Researcher: The target is a bacterial cyclase, with this sequence: MTTTLKIDIQVRDYDLWRHAFSQDQAGRAAHGMRRYRIFRPVDDDKRVLLDADFDESASAQGFLDVLRSKVWPDPEKAPAKIGQPTAVVARLVETHEY

The starting design is a minibinder of 78 residues: SYSHLSPEEARRKFEEEGESMKERLAREQLEDVAAFRRQNGGKESREELRAAVKKLAGRYQRFYASFLKMLRRKYLGQ

Structure prediction before any mutation:
């Protein structure tokens, strides 16, 4: 059962955020992350949407707790962030392809 | 992709992206100093301001060094 951590972040500068993201300060694979996808709204270059898939909701929540406690509060680890990111842990319940 | 670039094209991309990031970090550092001053209402001592600026400069130097390390791997084969 796929559980997705969905994060929405406003940033002053995407390239700064993306480099910080590449450092993997929270340990994505070690926390059970199977994959991630990064989206940028087509008309908003100051916003990043991240979907991260886990096998279990406890793993997704545990990773989110690390982001909230250790990563997002530290401007060295999370530069150029505007305000607080929003996040939700959601179960995948349906997919369809046309 | 960088894997399809000539050595000269790779060097140009390395230099271009390095300079672009330096400019972005300079803007962020100025913004962070201004934010520090706003949080203190301009009441910080000269010594407090100097210490904050030094801490921020160190943080941005470390960030830039890690970014250049990534760029060297990406374009110059490390």
């Amino acid at each position: 059962m796929t559980t997705t951590l969905k994060i929405d972040i406003q940033v002053r500068d995407y390239d700064l955020w993306r480099h910080a993201f590449s450092q993997d300060q929270a340990g994505r694979a070690a926390h059970g992350m199977r994959r991630y996808r990064i989206f940028r709204p087509v008309d908003d270059d100051k916003r990043v949407l991240l979907d991260a898939d886990f096998d279990e909701s406890a793993s997704a929540q545990g990773f989110l707790d690390v982001l909230r406690s250790k990563v997002w509060p530290d401007p060295e680890k999370a530069p150029a962030k505007i305000g607080q990111p929003t996040a939700v842990v959601a179960r995948l319940v349906e997919t369809h392809e046309y | 992709s960088y894997s399809h670039l000539s050595p000269e094209e790779a060097r140009r991309k390395f230099e271009e992206e390095g300079e672009s990031m330096k400019e972005r970090l300079a803007r962020e550092q100025l913004e962070d100093v201004a934010a520090f001053r706003r949080q203190n209402g301009g009441k910080e001592s000269r010594e407090e301001l100097r210490a904050a600026v030094k801490k921020l400069a160190g943080r941005y130097q470390r960030f830039y060094a890690s970014f250049l390390k990534m760029l060297r791997r990406k374009y110059l084969g490390q």

Where do the two meet?

Modeller: The site includes a target helix carrying D15, L16 and H19, along with loop residues R12, D13, P75, E76 and P79. The binder faces it with M21, R24, L25 and E28 on its first helix, and R59, R62, F63, S66 and F67 on its second. Every structure and binding verdict here is a computed prediction, not a measurement.

Researcher: Binder R59 rests against target P75 and E76. True or false: with R to M at position 59, the binder no longer binds as well as the starting design.

Modeller: True, it is predicted to bind far less well. The mutant has no reliable placement on the target, so its contacts are unknown. In this sequence, arginine's positive charge near the acidic E76 may help to seat the second helix.

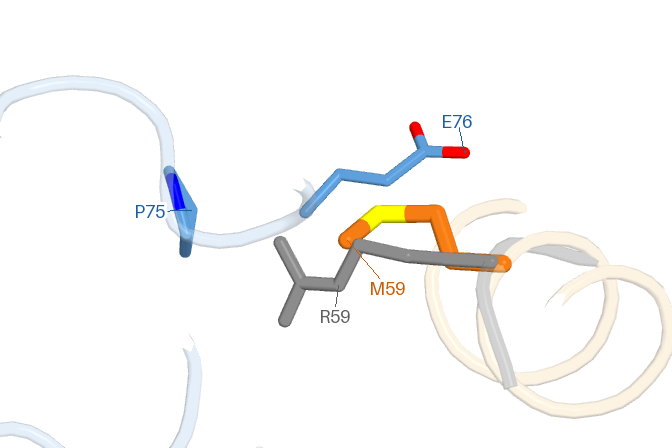
R to M at position 59, overlaid on the earlier pose near target P75 and E76, with the old side chain gray, the new one orange and target residues blue. The close-ups each come from a single predicted structure, whose polar contacts are dashed; the text goes by what most predictions agree on, which may be fewer bonds.

Researcher: On the first helix, R24 forms salt bridges with target D13 and D15. If R to N at position 24 were the only difference, would binding remain the same?

Modeller: No, predicted binding would decrease sharply, and no trustworthy complex emerges. Asparagine is short and neutral, so it presumably cannot replace a long, positive side chain reaching toward those aspartates.

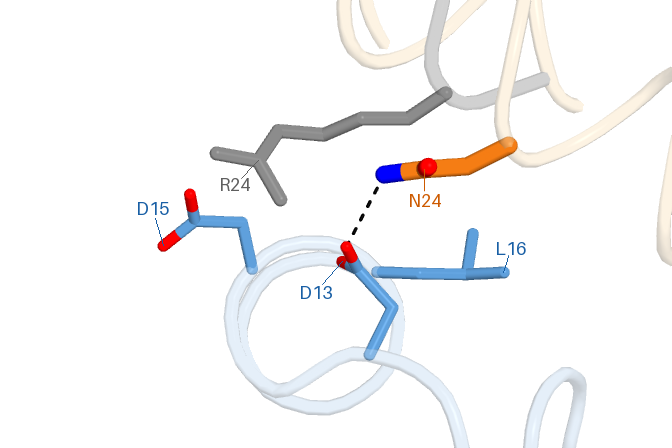
R to N at position 24, with target D13, D15 and L16.

Researcher: M70, on the second helix, only grazes target H19. With M to Q at position 70, is binding tightened or loosened?

Modeller: Loosened, by the look of the prediction, and the binder's placement becomes uncertain. So faint a contact does little to explain that, though a nonpolar side chain may suit this edge of the interface better than an amide.

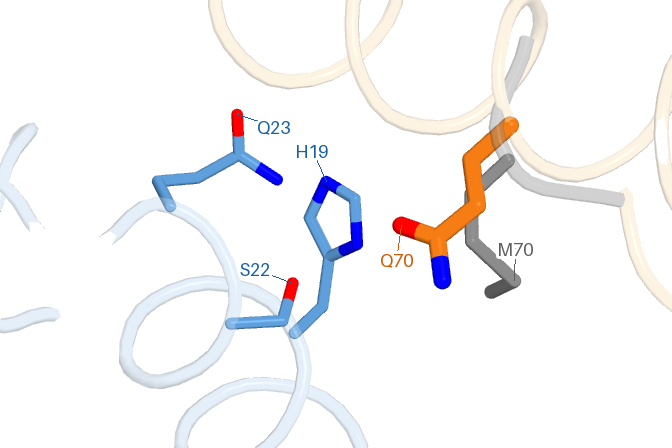
M to Q at position 70, with target H19, S22 and Q23.

Researcher: Binder S66 hydrogen-bonds to target H19. If we change S to T at position 66, do we lose affinity?

Modeller: Yes, predicted affinity falls steeply, with no dependable pose to inspect. Threonine keeps the hydroxyl but adds a methyl group, which may crowd H19 or turn the hydroxyl away from it.

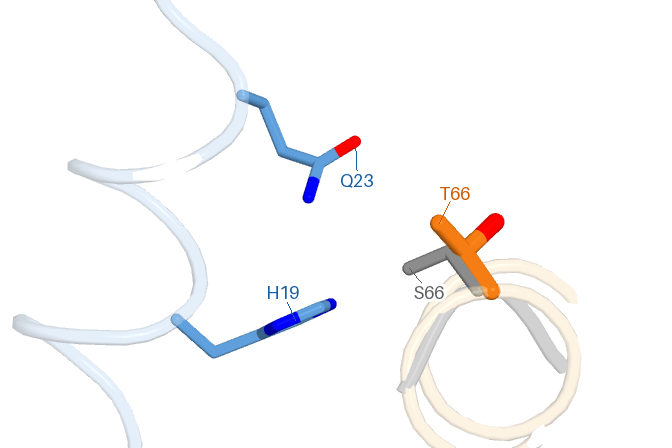
S to T at position 66, overlaid on the earlier pose near target H19 and Q23.

Researcher: Back to binder R59, beside target P75 and E76. True or false: R to Y at position 59 leaves a weaker binder.

Modeller: True, it is expected to be much weaker, and where it sits is unclear. An aromatic ring can stack on proline, but here that apparently does not make up for the change in shape and charge.

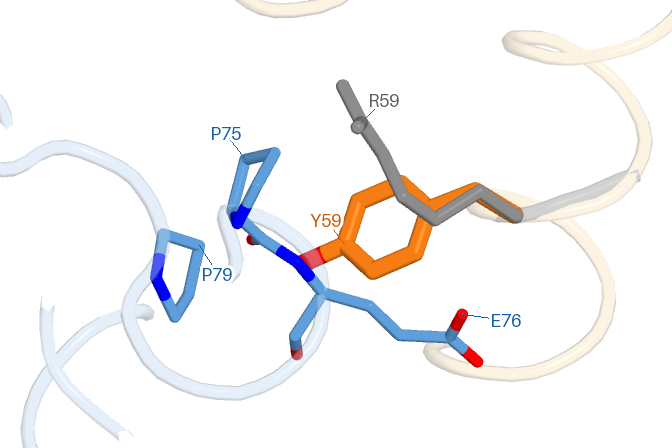
R to Y at position 59, overlaid on the earlier pose near target P75, E76 and P79.

Researcher: One helical turn along, binder R62 makes a salt bridge with target E76. If R to A at position 62 were the only change, would binding stay the same?

Modeller: No, modelled binding would drop a long way. The complex is too uncertain to read, but alanine cannot form that salt bridge, which probably helps tie the helix to the target loop.

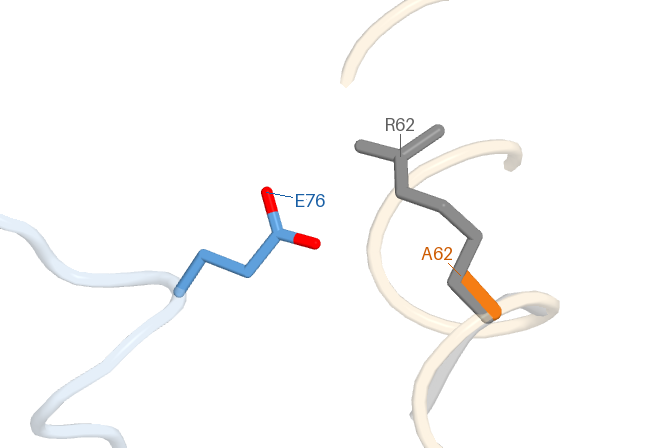
R to A at position 62, overlaid on the earlier pose near target E76.

Researcher: With R to K at position 59, replacing the arginine that lies against target P75 and E76, is binding tightened or loosened?

Modeller: Greatly loosened, according to the prediction, with no convincing bound arrangement. Lysine keeps the positive charge, so charge alone is not enough. In these surroundings, arginine's reach or its flat guanidinium group may matter.

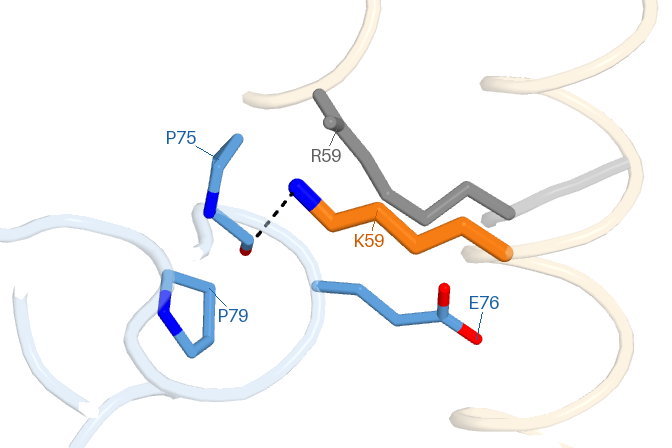
R to K at position 59, with target P75, E76 and P79.

Researcher: Binder F63 nestles among target L16, H19 and P79. If we change F to W at position 63, do we lose affinity?

Modeller: Yes, computed affinity falls heavily, and the new contacts cannot be assigned. My inference is that tryptophan's larger ring system fits poorly between the target's helix and loop.

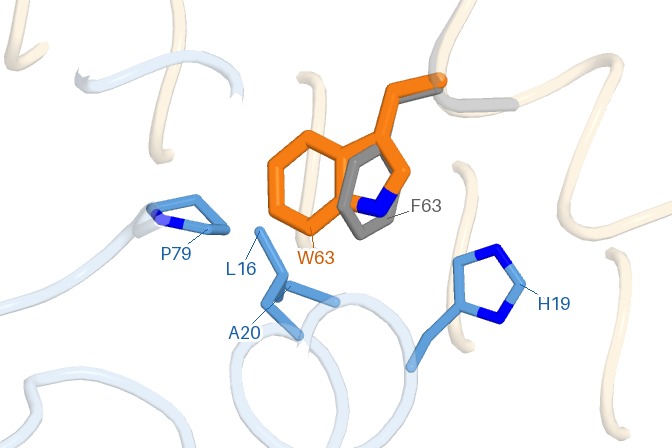
F to W at position 63, overlaid on the earlier pose near target L16, H19, A20 and P79.

Researcher: Binder F67 lies against target H19 and also has a backbone hydrogen bond to it. True or false: with F to S at position 67, the binder no longer binds as well.

Modeller: True, predicted binding is far poorer, and the pose is unresolved. Serine has the same backbone, so the likely cost is the loss of the ring that covers the histidine.

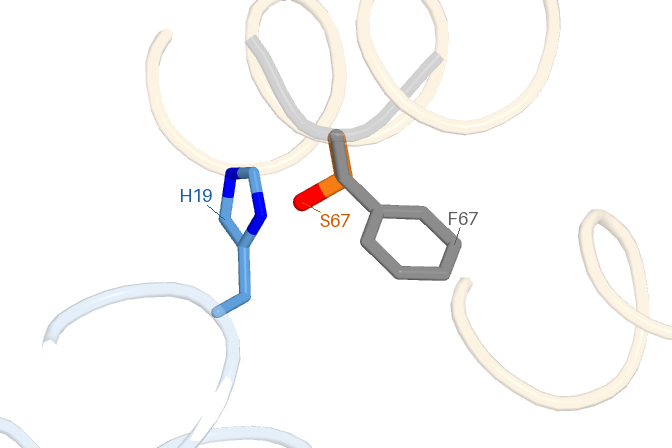
F to S at position 67, overlaid on the earlier pose near target H19.

Researcher: Take binder S66 again, with its hydrogen bond to target H19. If S to Y at position 66 were the only difference, would binding remain the same?

Modeller: No, it is predicted to decrease greatly, leaving no credible placement. Tyrosine holds its hydroxyl much farther from the backbone, probably too far to replace serine's, and adds considerable bulk.

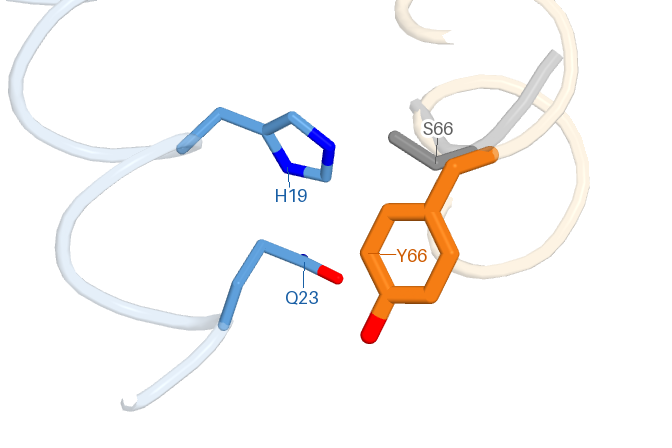
S to Y at position 66, overlaid on the earlier pose near target H19 and Q23.

Researcher: And with S to F at position 66, replacing that same partner of target H19, is binding tightened or loosened?

Modeller: Much loosened in the prediction, again without a reliable complex. Threonine, tyrosine and phenylalanine are all larger than serine and all fare badly, hydroxyl or not, which suggests that space is tight. The starting sequence is still the working design.

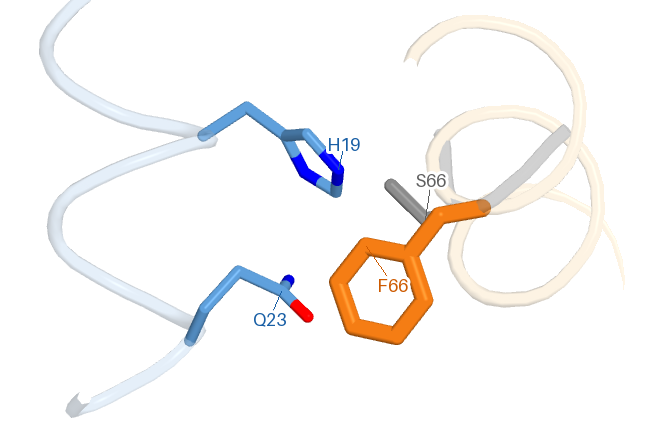
S to F at position 66, overlaid on the earlier pose near target H19 and Q23.

Researcher: Binder R24 pairs with target D13 and D15. If we change R to K at position 24, do we lose affinity?

Modeller: No, we gain a great deal of predicted affinity, and this mutant becomes the working design. K24 keeps the packing and salt bridges with both aspartates, while binder E28 now lies against target R12 as well as pairing with its charge. Set beside the asparagine result, this suggests that positive charge matters here. Lysine's smaller tip may let the helix settle better, though the contacts hardly explain so large a gain.

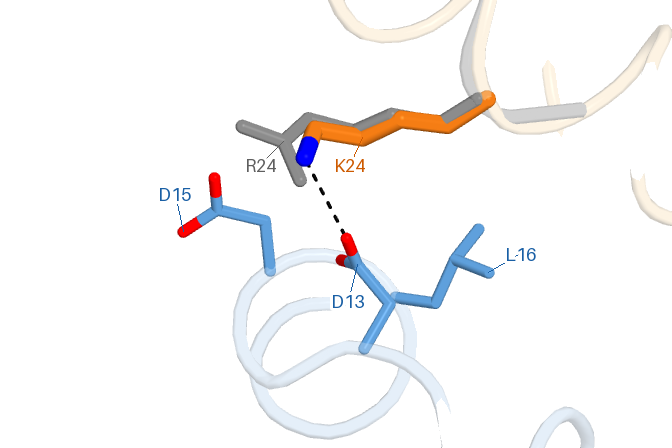
R to K at position 24, with target D13, D15 and L16.

Researcher: Binder E28 now touches target R12 and L16, with a salt bridge to R12, and binder R59 still meets P75 and E76. True or false: with E to N at position 28 and R to T at position 59, the binder no longer binds as well as the working design.

Modeller: True, it is predicted to bind less well, so neither mutation is kept. N28 touches R12 and L16 and hydrogen-bonds to R12 and the backbone of target P79, while binder D32 gains a salt bridge to R12. T59 touches E76 but not P75. Losing the proline contact or the salt bridge from position 28 could outweigh the new bonds, but the two mutations cannot be judged separately.

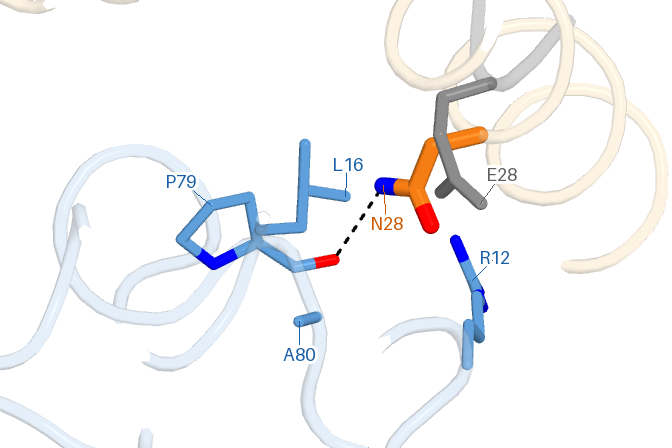
E to N at position 28, with target R12, L16, P79 and A80.

Researcher: In the working design, E28 has those same contacts with target R12 and L16, and F63 touches target L16, H19, A20 and P79. If E to Y at position 28 and F to I at position 63 were the only differences, would binding remain the same?

Modeller: No, predicted binding would increase, and both mutations join the working design. Y28 lies across target R12, D13 and L16 and hydrogen-bonds to the backbone of R12. That arginine also gains salt bridges from binder E31 and D32 and a hydrogen bond from binder Y60. Meanwhile, I63 touches only P79, and K24 loses its hold on target D15. The richer network around R12 plausibly outweighs those losses, although neither mutation can take the credit alone.

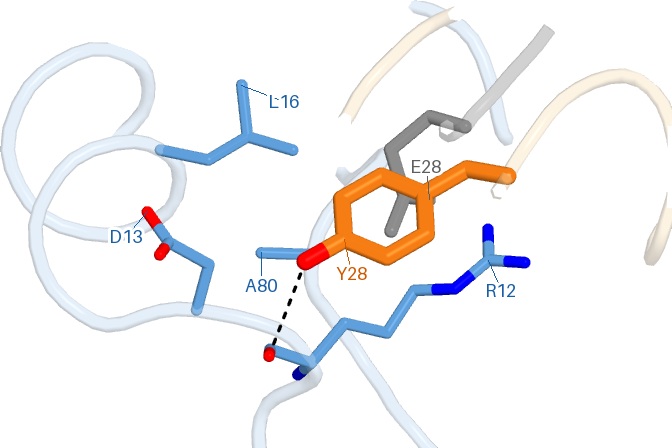
E to Y at position 28, with target R12, D13, L16 and A80.

Researcher: D32, on the binder's first helix, now has a salt bridge to target R12. With D to E at position 32, is binding tightened or loosened?

Modeller: Loosened, by the look of the modelled complex, so D32 stays. E32 keeps the bridge, but binder E31 loses its own to R12, and Y28 no longer touches target D13. The longer side chain seems to disturb its neighbours despite carrying the same charge.

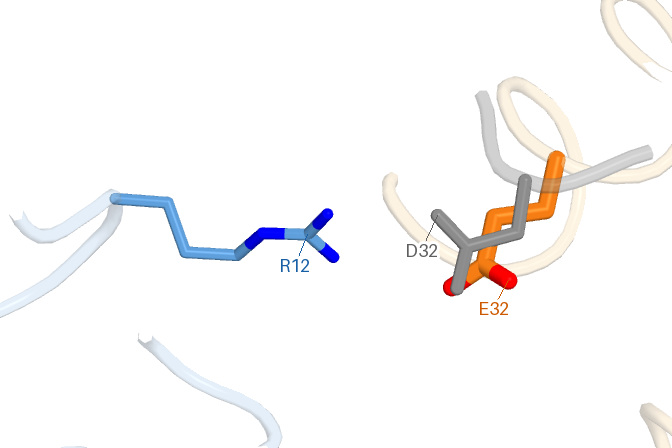
D to E at position 32, with target R12.

Researcher: Binder R59 still rests on target P75 and E76. If we change R to M at position 59 in the present working design, do we lose affinity?

Modeller: No, we gain predicted affinity, and M59 is carried forward. It lies against both P75 and E76, and binder I63 now reaches E76 too. The same mutation is very damaging in the starting design, so its effect depends on the changes at positions 24, 28 and 63, singly or together. Perhaps a better anchored first helix, or the smaller neighbour at 63, lets a flexible nonpolar side chain settle on this loop.

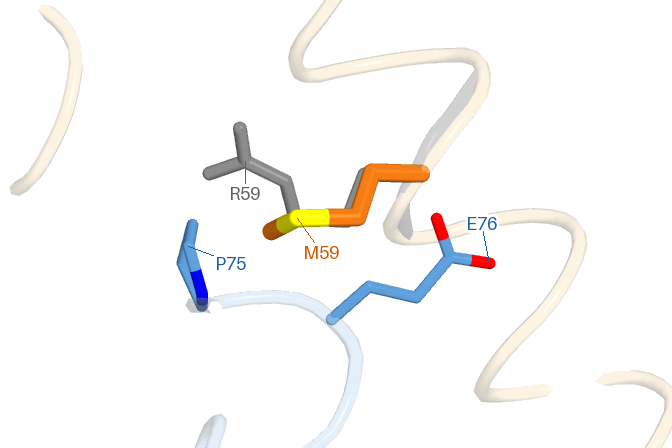
R to M at position 59, with target P75 and E76.

Researcher: Binder Y28 touches target R12, D13 and L16 and hydrogen-bonds to the R12 backbone, while binder D32 pairs with the charge of R12. True or false: with Y to W at position 28 and D to Y at position 32, binding falls short of the working design's.

Modeller: True, computed binding is weaker, and both mutations are dropped. W28 touches the same residues without the hydrogen bonding, and Y32 makes no lasting target contact. On the first helix, M21, K24 and L25 lose their packing against target D15, D13 and L16, respectively. On the second, F67 gains contact with D15 and L16, and S66 adds a backbone hydrogen bond to H19. The binder appears to shift at the first helix's expense, and either mutation could be responsible.

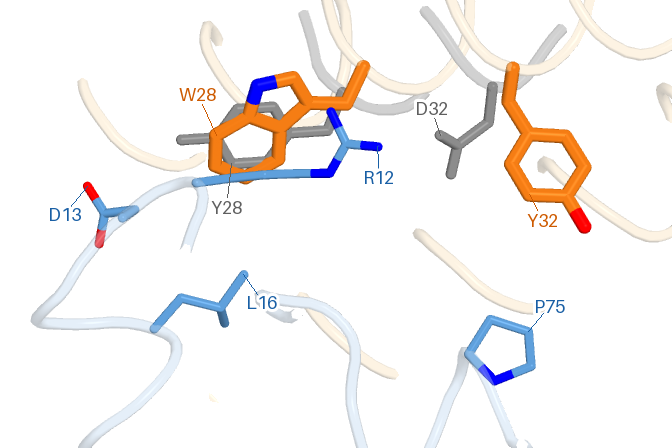
Y to W at position 28 and D to Y at position 32, with target R12, D13, L16 and P75.

Researcher: Binder S1 sits in a loop at the start of the chain, with no persistent target contact. If S to H at position 1 were the only difference, would binding remain the same?

Modeller: Yes, predicted binding would remain about the same. Histidine finds no stable partner either, presumably because it is too far from the site. The working design keeps S1.

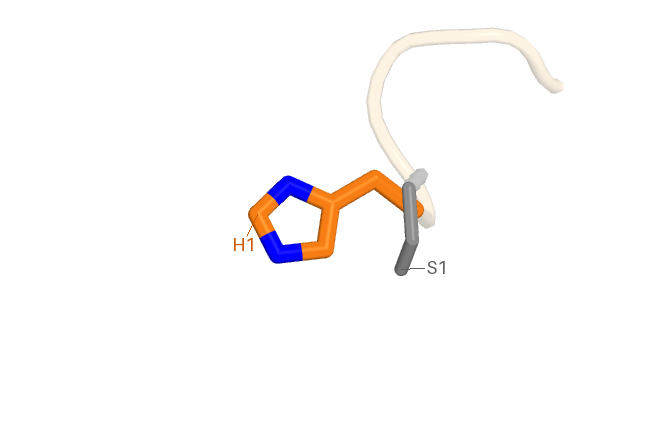
S to H at position 1, with no target residue near enough to be drawn.

Researcher: Which design comes out best overall?

Modeller: The one combining R to K at position 24, E to Y at position 28, R to M at position 59 and F to I at position 63. It is predicted to bind far better than the starting design, and its interface is modelled with confidence. Its sequence is: SYSHLSPEEARRKFEEEGESMKEKLARYQLEDVAAFRRQNGGKESREELRAAVKKLAGMYQRIYASFLKMLRRKYLGQ

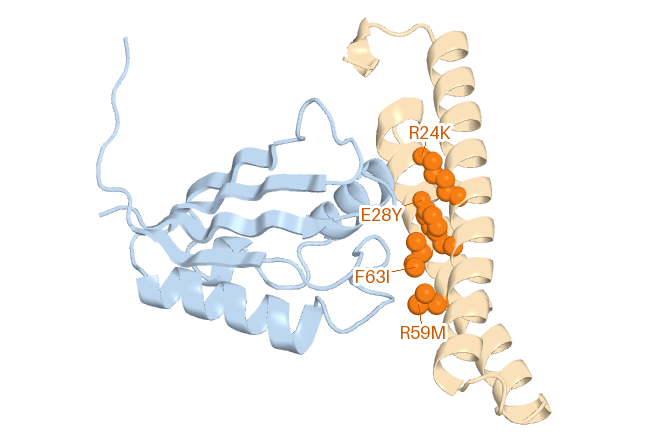
The whole final complex, with the target pale blue, the binder pale orange and the side chains that differ from the start as orange spheres.

Researcher: So what does this target want from a binder?

Modeller: Around target R12, the predictions favor a polar network: acidic side chains at binder positions 31 and 32, with aspartate preferred at 32, and hydrogen-bonding tyrosines at 28 and 60. They favor lysine at 24 against target D13, with the nonpolar M21 and L25 covering target L16.

On the binder's second helix, they favor a small serine at 66, with F67 and M70, around target H19, and R62 paired with target E76. M59 and I63 cover the loop bearing P75 and P79, although methionine helps only once the other mutations are present, and the evidence for I63 is tied to Y28.

They argue against extra bulk at 63 or 66, a short neutral residue at 24, trimming the side chains at 62 or 67, glutamine at 70, and disrupting the bonds around R12. Even swaps that preserve charge need checking, because side-chain length and shape can move predicted binding in either direction.